The target is an HhH-GPD domain-containing protein from a Candidatus Woesearchaeota archaeon. Its site is a patch of helices and loops, and the binder is a 112-residue nanobody. All structures and binding effects here come from computation, not from measurement.

Target sequence: MSLLNSIYDVLLRSFGSQGWWPILSRAGQRGFDSKGYHKGAYDCLDEDDLFEVCIGAILTQNTSWKNVERALAVLRDEGLLSIERIASASESDIGRAIRSAGYYNQKAKKLKAFARSVLDEYGSLSSLFSSKNAREFLLSIWGIGPETADSMLLYAGGWPVFVVDAYTKRICSRLGICSSKASYDELQSMFHSAIERRPSIYNEYHALLVRLAKSYCVKGVPDCKSCPLSDVCSFNRSKH

Starting nanobody: EVQLVESGGGLVQAGGSLRLSCVASGIIVEYNPVAWYRQPPGNERDWVATITYIRRFYADSVKGRFTVSRDNAKNTLYLQMNSLEPEDTATYYCWDLLPDIWGQGTLVTVSS

This is the structural model for those sequences.
């Protein structure tokens, strides 16, 4: 069993299932907790649910999820939480609704560019996620990089692609299994090679790594004493 | 090596039902996005339905009449087609999106 598989098992045992990606519009409904978290597959997701996941991935850039939750709630209350409504709304109106997510002028442009591009090329998110060109298309949209595109593919589309973020990079570098200069593609390839390409595992692993990064392996001085990975971590071994 | 083999096509009267199968080898259908496309006579291939690990997507023209499903133990994808119309007449292909592999197709003819 590879080190990456052992790490997954330890994190899952320590933290439990995370149930990403939360769908705020579904909070409290059957299968969803009070914050929209869920476990397992949801075959009944509609276009608006897929859209909420996708724009959540854009809105969470450089901000806390609590701030994104507030922005999504305002978008929903103002009737803007659909791809057609965002595509037709002014950037000013979108920016006002998402102010809590920060960088709201840039993010309003990104949301509108995303919505219009998908409608123009595919007509729907269902059609986009059924296209072999989906990743290339998403990456061509202004303001969408690999992390955001792969989050949409994995969490909305159910594609077997691993999502790499800054937390992934920090944890793997500290574990001594990659360089601090490793590229997005190098890290993604590492996970794809070592971990069977199962979307259920990729969903949870990404979420578990974020949980670890926020609770123990923090950016500043990490809490290595309490860290579930303390026995296998090169960073912990070298801090003596 | 990836192979996809469709079967179950045939002649059916309007209003009838038909179930297509796509047996896969070289991939695991549970984990990979696999789609059904159809090519009506003299026309281009049209998307019908897609199944991914946790999502099922349908074209508007078939929503409510067609159901995509899979049997993971047999590594087989299914397309259940109900309330068939003459406009559903086409060669139906299964397609594995990621390695971009097509099956040979199975012909469905819906008589009026």
């Amino acid at each position: 069993m590879s080190l990456l598989n052992s790490i997954y098992d330890v994190l899952l045992r320590s933290f439990g299932s995370q149930g990403w990606w939360p769908i705020l519009s579904r909070a409290g409904q059957r299968g969803f907790d009070s914050k929209g978290y869920h476990k397992g597959a949801y075959d009944c997701l509609d276009e608006d649910d897929l859209f909420e996941v996708c724009i959540g991935a854009i809105l969470t850039q450089n901000t806390s999820w609590k701030n994104v939750e507030r922005a999504l709630a305002v978008l929903r209350d103002e009737g803007l939480l659909s791809i057609e409504r965002i595509a037709s709304a002014s950037e000013s109106d979108i920016g006002r609704a998402i102010r809590s997510a920060g960088y709201y002028n840039q993010k309003a442009k990104k949301l509108k560019a995303f919505a219009r591009s998908v409608l123009d090329e595919y007509g729907s998110l269902s059609s986009l996620f059924s296209s072999k060109n989906a990743r290339e298309f998403l990456l061509s949209i202004w303001g969408i990089g690999p992390e955001t595109a792969d989050s949409m593919l994995l969490y909305a589309g159910g594609w077997p692609v691993f999502v790499v973020d800054a937390y992934t990079k920090r944890i793997c570098s500290r574990l001594g299994i990659c360089s601090s200069k490793a590229s997005y593609d190098e890290l993604q390839s590492m996970f794809h090679s070592a971990i069977e390409r199962r979307p259920s595992i990729y969903n949870e692993y990404h979420a578990l790594l974020v949980r670890l990064a926020k609770s123990y392996c923090v950016k500043g001085v990490p809490d290595c004493k309490s860290c579930p990975l303390s026995d296998v971590c090169s960073f912990n071994r070298s801090k003596h | 090596e990836v192979q996809l083999v469709e079967s179950g096509g045939g002649l059916v009267q309007a209003g009838g039902s038909l179930r297509l199968s796509c047996v896969a080898s070289g991939i695991i259908v549970e984990y990979n996005p696999v789609a059904w496309y159809r090519q009506p006579p003299g026309n281009e291939r049209d998307w019908v339905a897609t199944i991914t690990y946790i999502r099922r997507f349908y074209a508007d023209s078939v929503k409510g009449r067609f159901t995509v499903s899979r049997d993971n133990a047999k590594n087989t994808l299914y397309l259940q087609m109900n309330s068939l119309e003459p406009e559903d007449t086409a060669t139906y292909y299964c397609w594995d999106l990621l390695p971009d592999i097509w099956g040979q197709g199975t012909l469905v003819t819906v008589s009026s």

Numbering runs sequentially along each chain, not by an antibody scheme. At the start, the binder's CDR1 lies against target Trp159, Pro160, Glu196 and Arg198. CDR2 stretches from target Asp43 and Leu50 across the Gly158 loop to Ser200. CDR3 covers target Ser130 to Lys132 and shares Trp159 and Pro160 with CDR1, while framework Trp47 rests on the target helix bearing Ser126.

Trial 1 makes T52H/L98V in the starting design, the first parent. Binder Thr52 hydrogen-bonds to the target's Gly157 backbone and touches Gly158, and Leu98 lies against target Trp159 and Pro160. Predicted binding after T52H/L98V is weaker, and the parent stays. No reliable pose emerges. Histidine may crowd the glycine loop, or valine may fall short of the tryptophan.

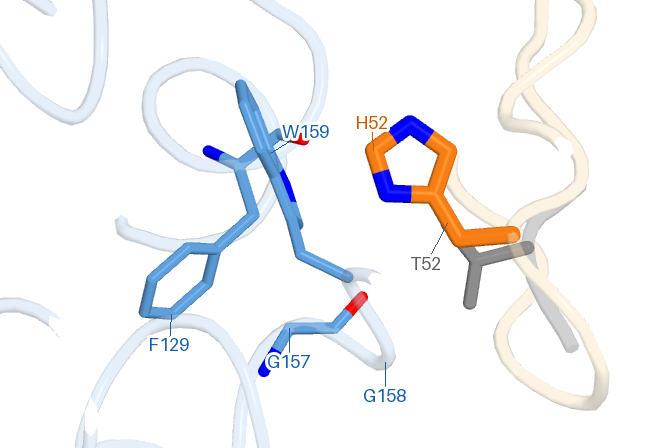
T52H beside target Gly157, Gly158 and Trp159, with the old side chain gray, the new one orange and target residues blue. Each close-up shows one of several predicted models, with close polar atoms joined by dashes; the text counts only contacts that most of the models share.

Trial 2 is I54F/L97F. In CDR2, Ile54 only grazes target Tyr42, Asp43 and Gly158, and in CDR3, Leu97 contacts target Ser130, Ser131 and Trp159. Following I54F/L97F, modelled binding is greatly enhanced, and this design becomes the parent. Phe54 fits among target Tyr42, Gly158, Pro199, Ser200 and Asn203, Phe97 adds target Lys132, and binder Arg55 gains a hydrogen bond to the Tyr42 backbone. The ring at 54 plausibly fills space that isoleucine leaves empty, though this trial cannot divide the credit.

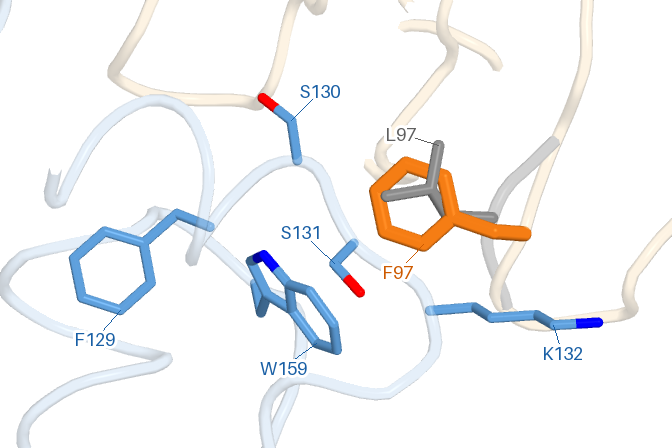
L97F beside target Ser130, Ser131, Lys132 and Trp159.

Trial 3 is P33W/D100Y. Binder Pro33 sits against target Trp159 and Pro160, and Asp100 forms a salt bridge with target Lys132. The predicted direction for binding is sharply downward, and the parent is kept. The binder cannot be placed with confidence. Tryptophan may be too large for the proline's space, and tyrosine gives up a charge pair, so either could be responsible.

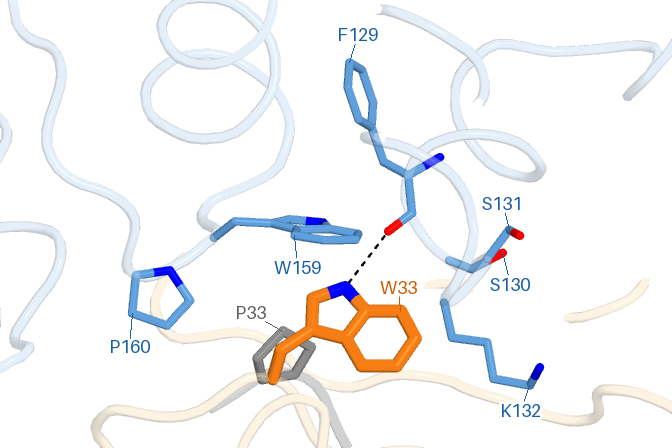
P33W near target Lys132, Trp159 and Pro160.

Trial 4 is E30P/F97L. Glu30 in CDR1 has no consistent target contact, while Phe97 touches target Ser130, Ser131, Lys132 and Trp159. With E30P/F97L, the nanobody is predicted to be a better binder than the parent, and replaces it. Pro30 also stays off the target, and the restored Leu97 keeps all those partners but Trp159. Binder Tyr31 now reaches target Pro199, Tyr53 makes a backbone-to-backbone hydrogen bond with target Gly158, and Asp100 settles against target Lys132. Proline may stiffen CDR1 helpfully, but its effect is not isolated. Phe97 appears dispensable.

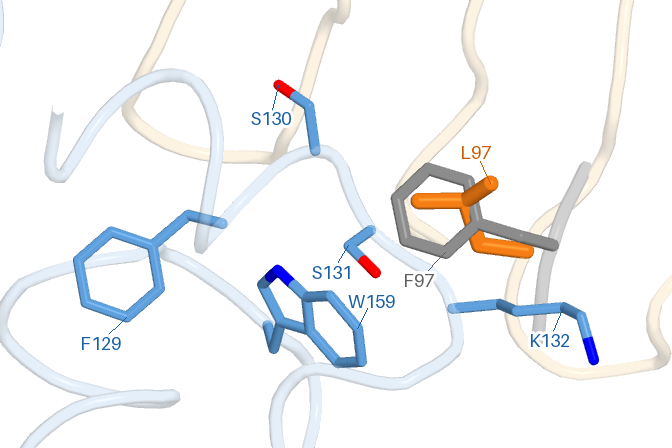
F97L beside target Ser130, Ser131, Lys132 and Trp159.

Trial 5 is Y53N/L98W. Besides its backbone bond, binder Tyr53 lies along target Arg198, Pro199 and Ser200 and hydrogen-bonds to that serine. Leu98 covers target Trp159 and Pro160. Computed binding after Y53N/L98W is much weaker, so both mutations are dropped. Without a dependable pose, the cause is a guess: asparagine may offer too little surface, or tryptophan too much bulk.

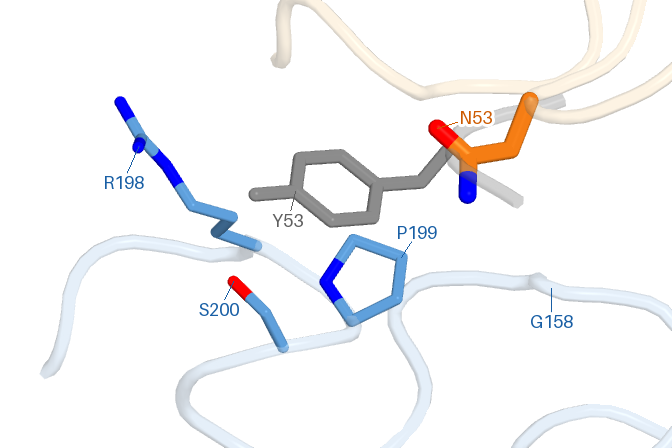
Y53N beside target Gly158, Arg198, Pro199 and Ser200.

Trial 6 is F54V alone, replacing the ring that contacts target Tyr42, Gly158, Pro199, Ser200 and Asn203. Following F54V, predicted binding is greatly reduced, and Phe54 stays. Valine retains only Tyr42, and binder Leu97 loses target Lys132. A short, branched side chain apparently cannot span this space, which fits the marginal contacts of the original isoleucine.

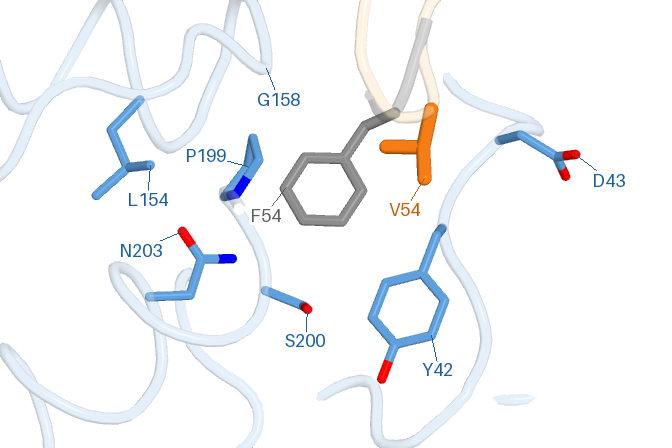
F54V among target Tyr42, Gly158, Pro199, Ser200 and Asn203.

Trial 7 is Y53I/W95D. Binder Tyr53 engages target Gly158 and Arg198 to Ser200, and Trp95 in CDR3 leans on target Lys132. Modelled binding moves steeply downward, leaving the parent in place. No trustworthy pose is found. Isoleucine has no polar group to offer the arginine or serine, and aspartate, although opposite in charge to the lysine, lacks tryptophan's broad face. Either loss could matter.

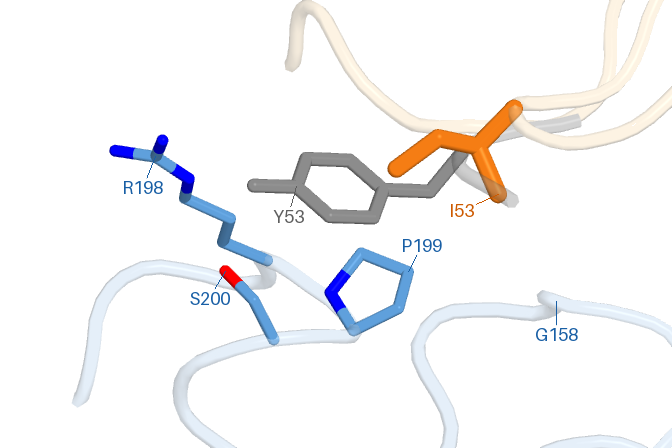
Y53I beside target Gly158, Arg198, Pro199 and Ser200.

Trial 8 is P33I/L97T. In this parent, Pro33 touches target Trp159, and Leu97 touches target Ser130, Ser131 and Lys132. P33I/L97T is expected to give a far poorer binder than the parent and is discarded. Ile33 still meets Trp159, but Thr97 holds no lasting contact, and binder Leu98 comes away from target Trp159 and Pro160. CDR3 seems to loosen, whether through the smaller, more polar threonine or through displacement by isoleucine.

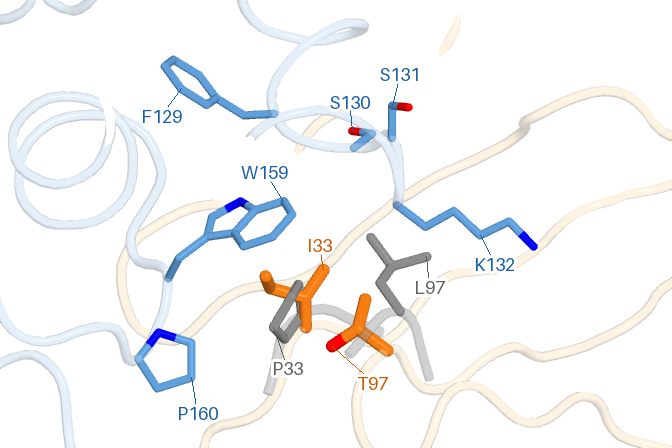
P33I/L97T with target Ser130, Ser131, Lys132, Trp159 and Pro160.

Trial 9 is V29Y/N32I, both in CDR1. Val29 contacts target Arg197, and Asn32 just brushes target Pro160. Binding after V29Y/N32I is predicted to be much weaker, and neither mutation is kept. Ile32 does pack against Pro160, but Tyr29 finds no stable partner. Binder Tyr53 loses its backbone bond to target Gly158, Leu98 loses target Trp159, and Leu97 trades target Ser130 for Trp159. The altered CDR1 probably disturbs the seating of the other loops.

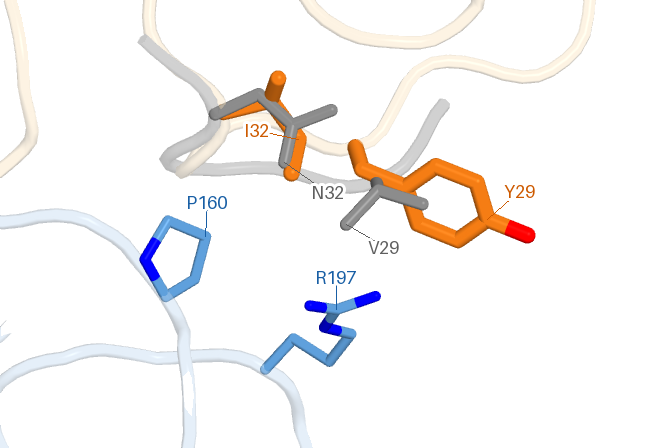
V29Y/N32I with target Pro160 and Arg197.

Trial 10 is Y53E alone. The tyrosine runs along target Arg198, Pro199 and Ser200, with hydrogen bonds to Ser200 and the Gly158 backbone. Following Y53E, computed binding is enhanced, and this design becomes the parent. Glu53 keeps the packing, forms a salt bridge with Arg198, and hydrogen-bonds to both the backbone and side chain of Ser200. Framework Tyr37 and Trp47 gain hydrogen bonds to target Ser130, while Thr52 loses its bond to target Gly157, Phe54 loses target Asn203, and Arg55 loses target Leu50. Matching the arginine's charge, together with the new hydrogen bonds, likely outweighs those losses.

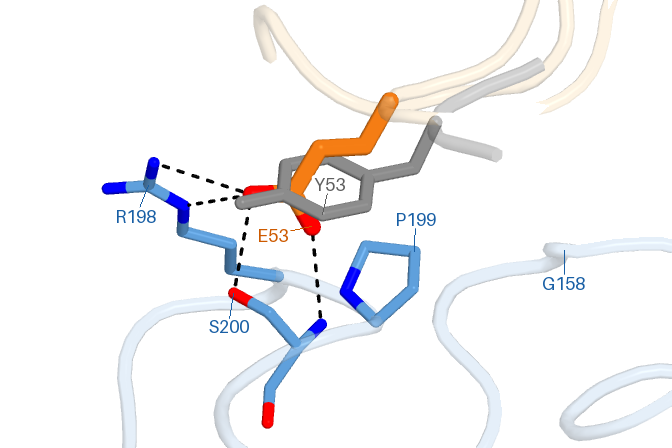
Y53E beside target Gly158, Arg198, Pro199 and Ser200.

Trial 11 is Y31Q. Binder Tyr31 hydrogen-bonds to target Arg198 and lies against it and Pro199. The computed direction for binding is downward, so Tyr31 remains. Gln31 touches only Arg198, without the hydrogen bond, although binder Leu97 picks up target Ser131, Lys132 and Trp159. A flexible amide seems a poor substitute for a flat ring here.

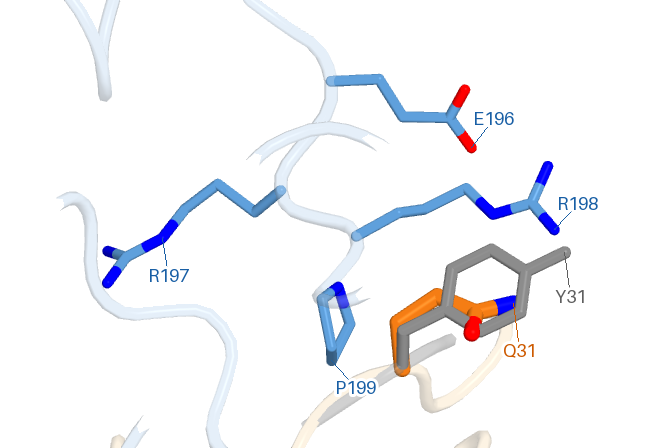
Y31Q beside target Glu196, Arg197, Arg198 and Pro199.

Trial 12 is F54Y/L98N. Binder Phe54 now contacts target Ala41, Pro199 and Ser200, and Leu98 still covers target Trp159 and Pro160. The F54Y/L98N design is modelled as a poorer binder than the parent and is set aside. Tyr54 meets target Tyr42, Gly158 and Pro199 and hydrogen-bonds to the Leu154 backbone, but Asn98 makes no persistent contact. Binder Pro33 loses target Pro160, Asp100 stops packing against target Lys132, and Leu97 shifts from target Ser130 to Lys132 and Trp159. A polar residue facing a hydrophobic patch is a plausible cause.

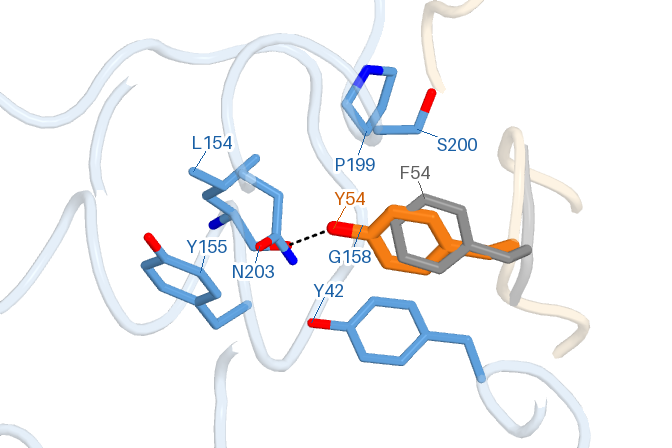
F54Y among target Tyr42, Leu154, Gly158, Pro199 and Ser200.

Trial 13 is E53Q/F57W. Binder Glu53 pairs with target Arg198 and bonds to Ser200, while Phe57 in CDR2 nestles against target Leu50, Ser126 and Phe129. Predicted binding after E53Q/F57W is weaker, and the parent holds. Gln53 preserves the packing and hydrogen bonds but not the salt bridge. Trp57 keeps its neighbours and adds target Gly157, and binder Leu97 adds target Ser131, Lys132 and Trp159. The missing charge may explain the decline, though strain from the larger ring cannot be excluded.

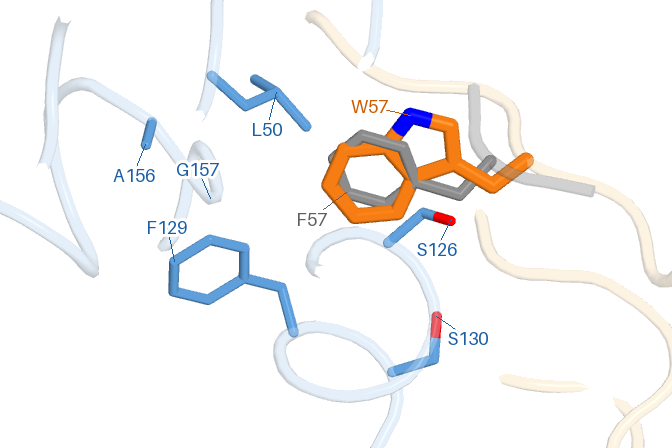
F57W beside target Leu50, Ser126, Phe129 and Gly157.

Trial 14 is Y31W/F54Y. Binder Tyr31 engages target Arg198 and Pro199, and Phe54 touches target Ala41, Pro199 and Ser200. Following Y31W/F54Y, modelled binding is essentially unaltered, and the parent is retained. Trp31 spreads over target Arg197 to Pro199 and hydrogen-bonds to Glu196. Tyr54 repeats its trial 12 contacts, and binder Arg55 regains target Leu50. Both positions seem to accept another aromatic residue, unless opposing effects cancel, which points toward L98N as the liability in trial 12.

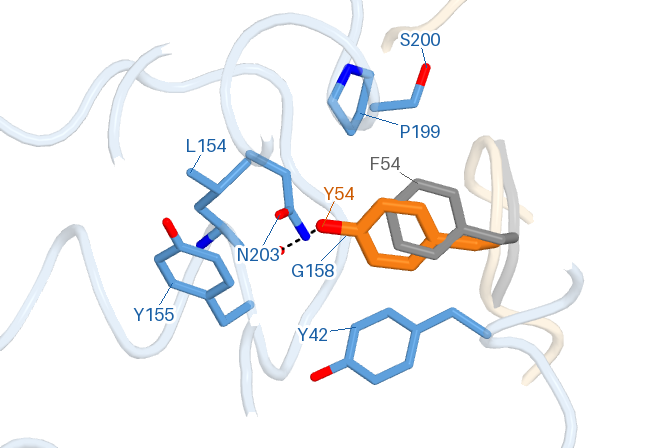
F54Y among target Tyr42, Leu154, Gly158, Pro199 and Ser200.

The best design overall comes from trial 10. It carries E30P/Y53E/I54F and is predicted to bind far better than the start, with a confidently modelled interface.

Final nanobody: EVQLVESGGGLVQAGGSLRLSCVASGIIVPYNPVAWYRQPPGNERDWVATITEFRRFYADSVKGRFTVSRDNAKNTLYLQMNSLEPEDTATYYCWDLLPDIWGQGTLVTVSS

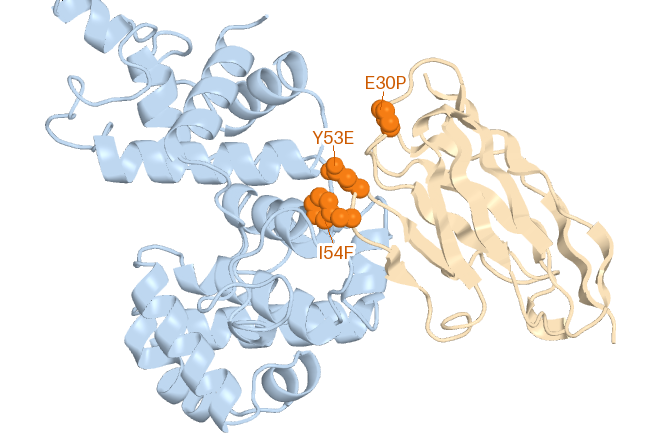
The final complex, with the target pale blue, the binder pale orange and the side chains of E30P/Y53E/I54F as orange spheres.

For this target, the predictions favor an aromatic ring at binder position 54, against target Pro199 and Ser200, and a glutamate at 53 that pairs with target Arg198 and bonds to Ser200. Position 31 does best with an aromatic residue able to hydrogen-bond near Arg198. Single mutations support all three choices.

Paired mutations suggest, less firmly, keeping binder Pro33 and Leu98 on target Trp159 and Pro160, Leu97 by target Ser130, Trp95 and Asp100 at target Lys132, a compact Thr52 at the glycine loop, and Phe57 against target Leu50 and Phe129. Pro30 accompanies a gain without touching the target. Binder Arg55 bonds to the target backbone, Arg56 pairs with target Asp43, and Tyr37, Trp47 and Thr50 bond to target Ser130, but none of these is tested.

The predictions disfavor a short side chain at 54 and glutamine at 31, along with designs that enlarge 33 or make 97 or 98 polar. An added contact is a poor trade when existing packing or a charge pair is lost with it.